Scientist: The target is a 4'-phosphopantetheinyl transferase family protein from Streptomyces: MHFSLSHSGGGVLLAFAASPVGVDLQRVPNLKVADRVADLLTAEERQELAAHDVLTRPTAFARVWTRKEAYLKGLGMGLGRAPSLDYLGAGEAPVSPAGWCVRDVTAGSGYAAAVAVRLEEVDTI

The starting design is an 81-residue minibinder: LPFPKSVDVYVKRGPDAEEEEKFTIRVTDADPDLGLLLVLAELPPAYGPGAPDDDGDDVLVVIARVPGVDEPIPMLRPRNQ

This is the structural model for those sequences.
Amino acid sequence: MHFSLSHSGGGVLLAFAASPVGVDLQRVPNLKVADRVADLLTAEERQELAAHDVLTRPTAFARVWTRKEAYLKGLGMGLGRAPSLDYLGAGEAPVSPAGWCVRDVTAGSGYAAAVAVRLEEVDTI
Amino acid sequence: LPFPKSVDVYVKRGPDAEEEEKFTIRVTDADPDLGLLLVLAELPPAYGPGAPDDDGDDVLVVIARVPGVDEPIPMLRPRNQ
């Protein structure tokens, strides 16, 4: 049994899975923080975020960031792997890295959340 | 059937606290094909930011008990870790 926990602003997100799992829950940051931290994302993700206006960009950033954090937590690497190495996208649905399923989690107004679970590739026995 | 419909969460204001509070939280989402169970909840105000017990550096001890798993799963985290 694997688990992951994240909390932000009094909210808690907890996942349990049969395989490695990561979750992230984040309050949507202000624009200044969102723009500064977005520098750590892939060039493609930064370009996608730049297409948002100032009112929507912090929310779009939080979606990308929670997808990325959930995945990195699932890998067990945290800060050991740069967020710029994996494209997950700022689109309506995340692009899952090979061997993983990354999904957004509905978390309510002012929050973004995501979960990443490693796929069992072969279960023939 | 393989996954519970709720999770018991026990919260303490530190590893040495004598009192704990139990919250039974309904499972928010499940995916049997992934073996995934999600719980999304808000902690009571007593354990959230700005709580009256707030020294700012207090450690919340969160222990999840999943039905069918005898060992408690300790998820001890400082609030700003």

Where does it sit?

Colleague: Along the edge of a target sheet. The binder's third strand pairs with it through backbone hydrogen bonds, from binder G35, L37, V39 and A41 to target A18, F16, L14 and V12. On one face, binder L36, L38 and L40 meet a patch including target L13, A15 and V115. On the other, the binder's fourth and fifth strands cover target F3, L5, L14 and F16. All structures and binding effects here come from computation, without experimental measurement.

Scientist: What does M75I do in the binder's fifth strand?

Colleague: Predicted binding is essentially unchanged. Methionine lies against target F3, L5 and L14, while the shorter, branched isoleucine reaches only F3 and L5. The contact with L14 seems dispensable from this position. The starting design remains the current lead.

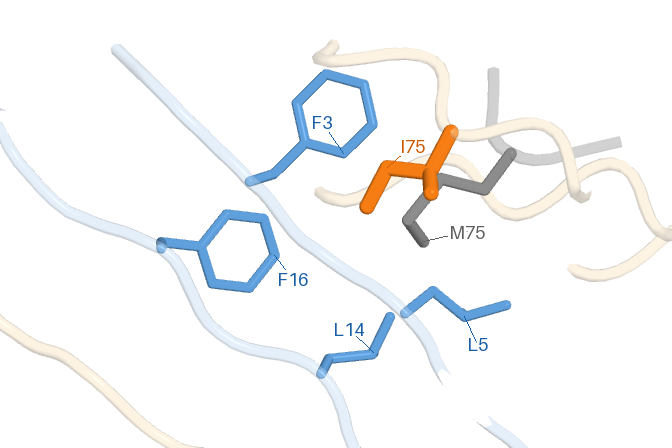
M75I beside target F3, L5, L14 and F16, with the old side chain gray, the new one orange and target residues blue. Throughout, dashed lines are the polar contacts of just the one model drawn; the text goes by what most predictions agree on, which may be fewer bonds.

Scientist: And R77M, further along that strand?

Colleague: The modelled interaction gets much stronger. Arginine has no settled partner on the target, whereas methionine nestles against target L5, H7 and V12, and binder P78 gains a backbone hydrogen bond to H7. A flexible, uncharged side chain probably suits this largely nonpolar patch and lets the strand's end settle. This variant becomes the current lead.

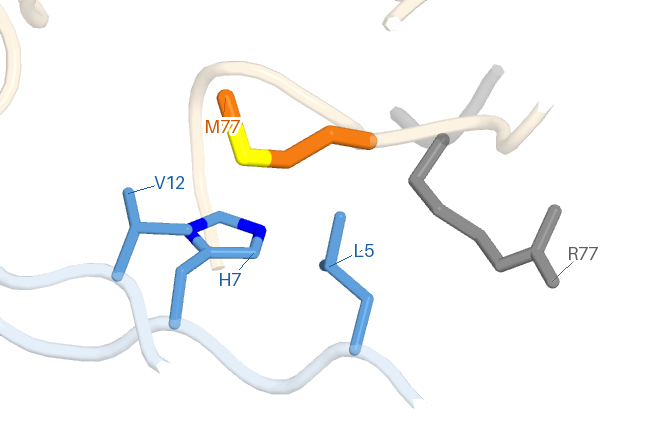
R77M with target L5, H7 and V12.

Scientist: With M77 in place, what about P74E in the same strand?

Colleague: Predicted binding is greatly improved, and the substitution is kept. Both residues only graze target F3, so direct contact doesn't explain it. Elsewhere, the binder's own F3, in a loop, comes to rest on target F16, A17 and A18, while binder L36 loses target V117 and binder V66 loses target F16. Proline restricts the backbone and lacks an amide hydrogen, so removing it may let the strand and its surroundings fit better.

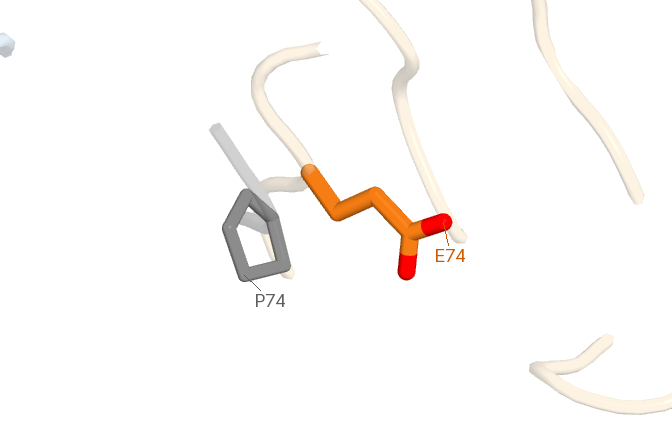
P74E, with no target residue near enough to be drawn.

Scientist: How does L40Q fare in the third strand?

Colleague: It leaves predicted binding about the same, so L40 stays. Leucine's nonpolar contacts with target L13 and A107 give way to a hydrogen bond from glutamine to the backbone of target T106. Binder L43 and M77 also lose their packing against target G10 and V12, respectively. The new bond may offset those losses.

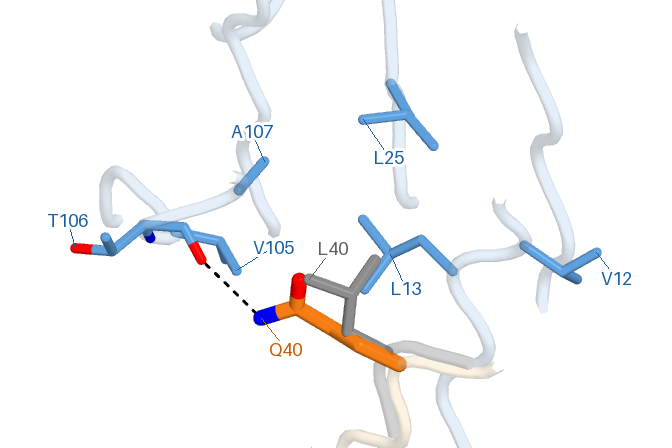
L40Q among target L13, L25, V105, T106 and A107.

Scientist: What happens with E42Q, two residues along?

Colleague: The modelled interaction holds steady. Glutamate only brushes target G10 and G11, while glutamine forms a hydrogen bond to the G10 backbone. That brings no evident benefit, perhaps because it merely replaces a bond to water. The current lead keeps E42.

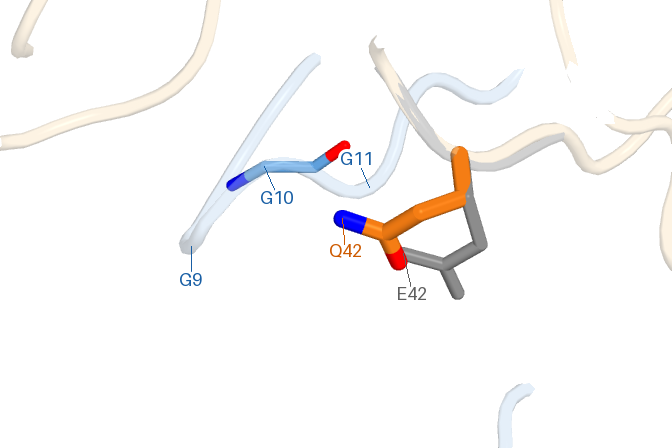
E42Q next to target G9, G10 and G11.

Scientist: Back at binder position 74, what does E74T do?

Colleague: There is no real change in predicted binding, and E74 stays. Threonine, like glutamate, hardly reaches target F3. Since a neutral, branched residue serves about as well as an acidic one, the earlier gain probably reflects the removal of proline more than the addition of charge.

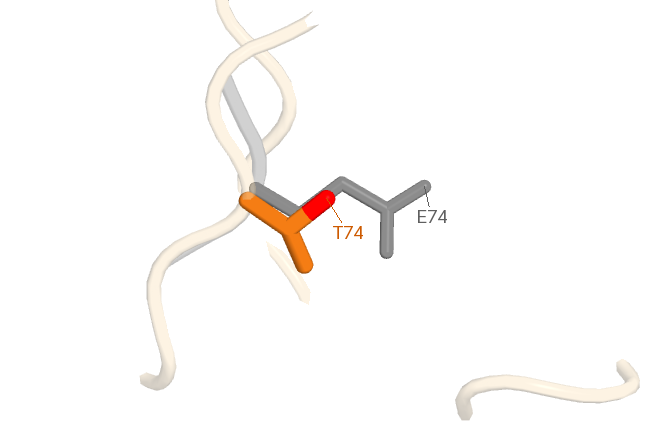
E74T, with no target residue within drawing distance.

Scientist: And V39I, in the middle of the third strand?

Colleague: Predicted binding is about level with the current lead, which retains valine. Both residues make the backbone hydrogen bond with target L14 and lean on its side chain. Both are also branched near the backbone, a shape that favors strands, and the extra carbon appears to be tolerated.

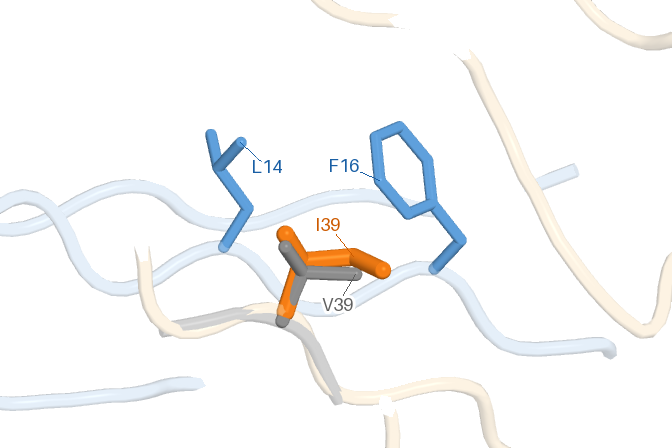
V39I beside target L14 and F16.

Scientist: What about V39A at the same position?

Colleague: The modelled interaction gets much weaker, so V39 stays. Alanine keeps the backbone bond but loses the side-chain contact with target L14. Binder F3 also leaves target F16, A17 and A18, and new contacts from binder L38, L40 and V66 don't compensate. Taken with isoleucine, this suggests that a branched, nonpolar side chain supports the strand and the packing around it.

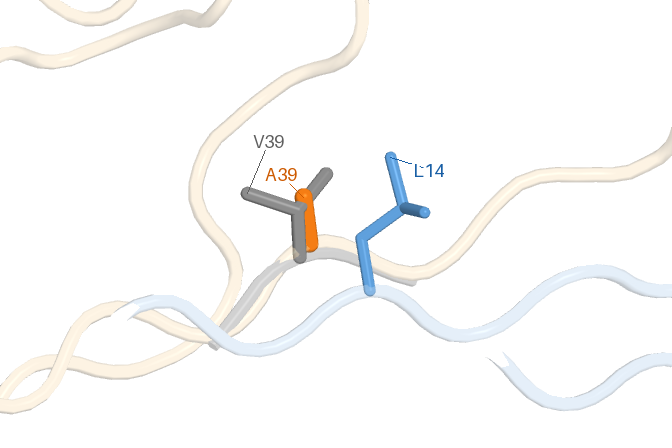
V39A with target L14.

Scientist: How does E42N compare with the current lead?

Colleague: Predicted binding is sharply reduced, and the substitution is dropped. Asparagine skims target G10 and G11 just as glutamate does, so the local contacts offer no explanation. Binder F3 again loses its patch on the target, although binder L34, V62 and V66 gain contacts. Lost charge is an unlikely cause, since glutamine is tolerated. Asparagine's shorter side chain or different backbone preferences may matter more.

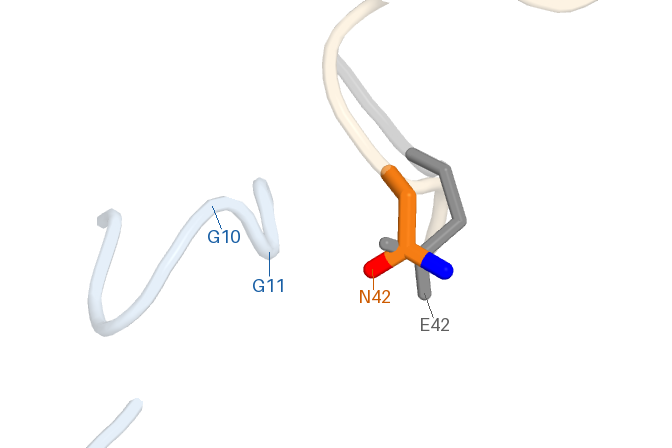
E42N near target G10 and G11.

Scientist: In the binder's fourth strand, what comes of V62M?

Colleague: It weakens the modelled interaction, so valine remains. Valine touches target L5, and methionine extends to V12 and L14 as well. However, binder V39 loses its packing against L14, and binder M77 loses V12. The longer side chain seems to compete with its neighbors for surface they already cover.

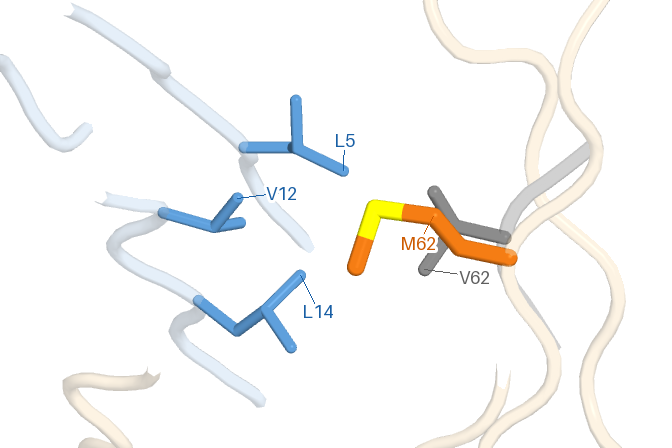
V62M with target L5, V12 and L14.

Scientist: And A64M, also in the fourth strand?

Colleague: That variant has greatly reduced predicted binding and is set aside. Alanine sits against target F16, while methionine touches both F16 and L14. Binder L34 and V66 gain contacts, but binder F3 comes away from target F16, A17 and A18. Extra bulk here probably disturbs the arrangement around F16, even though the chemistry is suitably nonpolar.

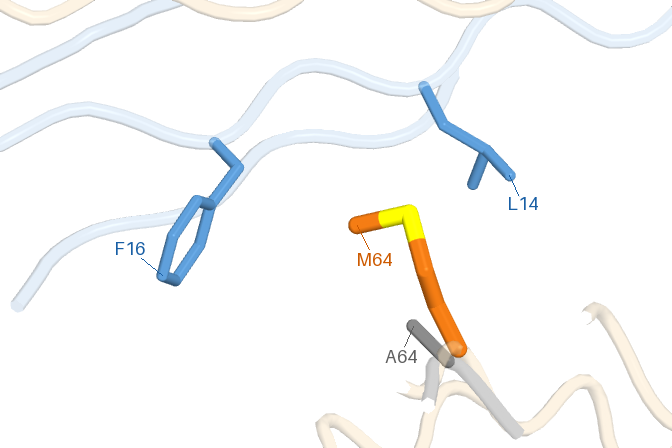
A64M beside target L14 and F16.

Scientist: What do F23M and G48R do together, both in binder loops?

Colleague: Predicted binding is improved, and both join the current lead. Methionine preserves phenylalanine's contact with target V12. Arginine lies against target G10, where glycine had no lasting contact, so its long side chain may help cover that target loop. Meanwhile binder V62 gains packing against target L14 and binder V39 loses it. Because the substitutions arrive together, neither can take the credit alone.

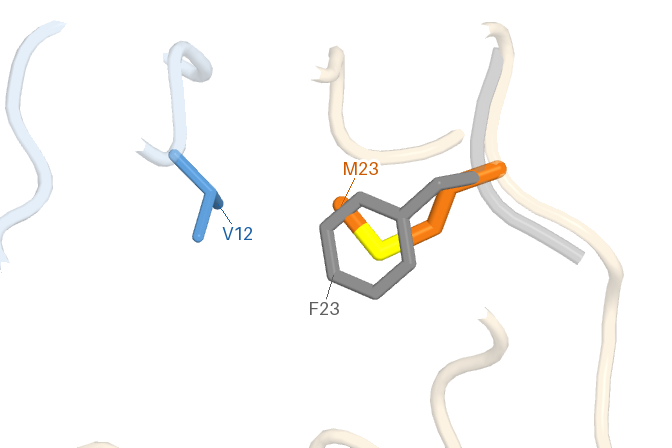
F23M next to target V12.

Scientist: From there, what is the effect of M23L?

Colleague: The modelled interaction is about as strong as before, and M23 is retained. Leucine doesn't maintain methionine's contact with target V12. Binder L34 also loses target C101, and binder V62 loses target L14. Touching V12 from position 23 therefore appears to count for little, perhaps because other binder residues cover it.

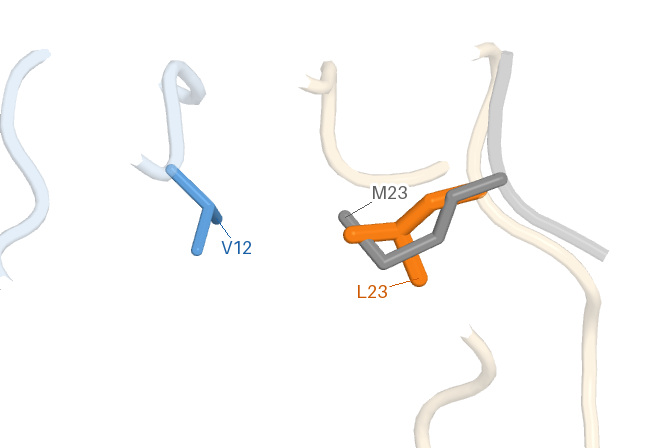
M23L with target V12.

Scientist: How about R26V in the binder's second strand?

Colleague: Predicted binding is effectively unchanged. Arginine only just reaches target A107 and G108, and valine makes no consistent contact. The position looks peripheral, with little depending on its charge. The current lead keeps R26.

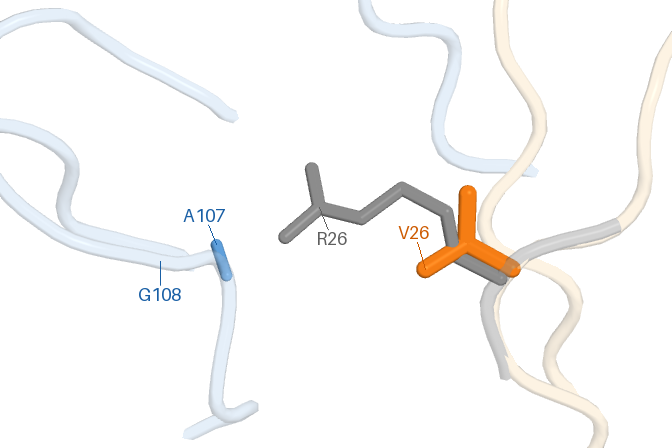
R26V near target A107 and G108.

Scientist: And V7A, in the loop near the binder's amino terminus?

Colleague: The modelled interaction gets stronger, and A7 is carried forward. Valine and alanine both make only glancing contact with target F16, and binder V62 loses its contact with target L14. Those contacts don't account for the gain. A smaller side chain might give neighboring residues room to settle, but that is conjecture.

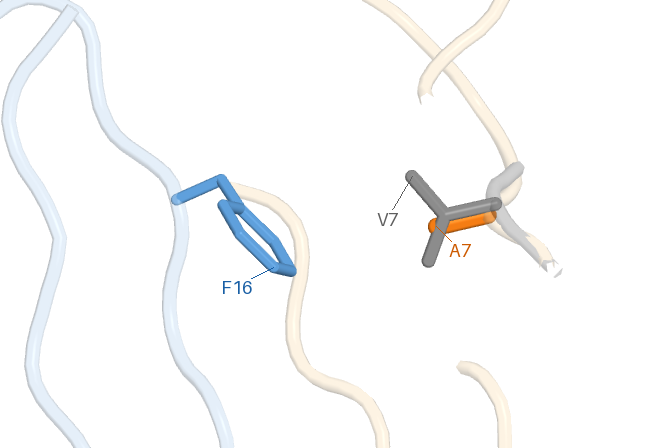
V7A beside target F16.

Scientist: What happens when G35L and V39A are combined in the third strand?

Colleague: Predicted binding is greatly reduced, and neither is kept. In the current lead, G35 and V39 make backbone hydrogen bonds with target A18 and L14. The variant cannot be placed reliably on the target, so its contacts are unknown. Leucine might crowd the start of the paired strand, but V39A is already damaging alone in an earlier design, so the share due to G35L is unclear.

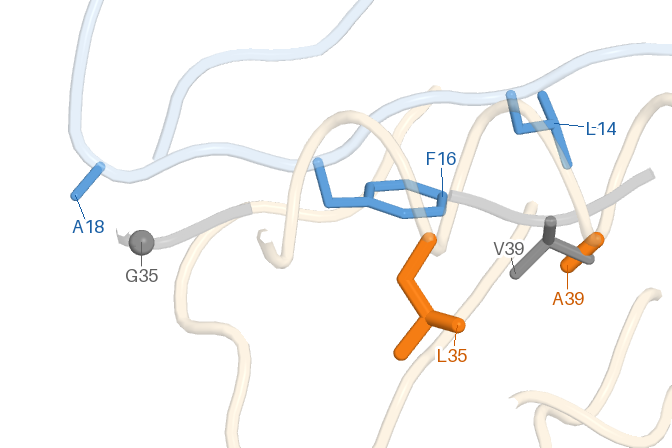
G35L and V39A laid onto the earlier design's pose, with target L14, F16 and A18.

Scientist: Which design comes out best overall?

Colleague: The one carrying V7A, F23M, G48R, P74E and R77M. Its interface is modelled with confidence, and its predicted binding is much improved over the start. Its sequence is: LPFPKSADVYVKRGPDAEEEEKMTIRVTDADPDLGLLLVLAELPPAYRPGAPDDDGDDVLVVIARVPGVDEPIEMLMPRNQ

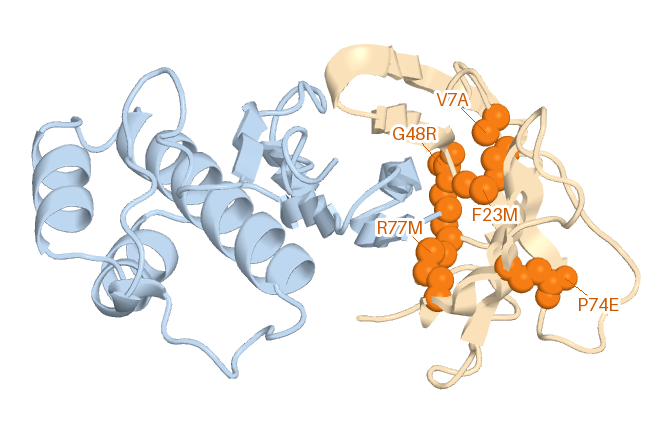
The whole final complex, with the target pale blue, the binder pale orange and side chains that differ from the start as orange spheres.

Scientist: So what does this target want from a binder?

Colleague: The predictions favor backbone pairing from binder G35 through L43 along target A18 through G10, with nonpolar cover on both faces. Binder L36, L38 and L40 serve one face, though position 40 also accepts glutamine. On the other, binder L37, I73 and M75 cover the patch around target F3, L5 and F16, and methionine at 77 extends that cover to target H7 and V12. Binder F3 resting on target F16, A17 and A18 accompanies a large predicted gain, and its departure accompanies several large losses, although no substitution tests it directly.

Within the binder, the predictions prefer valine or isoleucine at 39, glutamate or glutamine at 42, glutamate or threonine at 74, alanine at 7, and M23 with R48 as a pair. They disfavor proline at 74, arginine at 77, alanine at 39 and asparagine at 42. Positions 62 and 64 are best left compact, since methionine at either touches more of the target yet weakens the modelled interaction.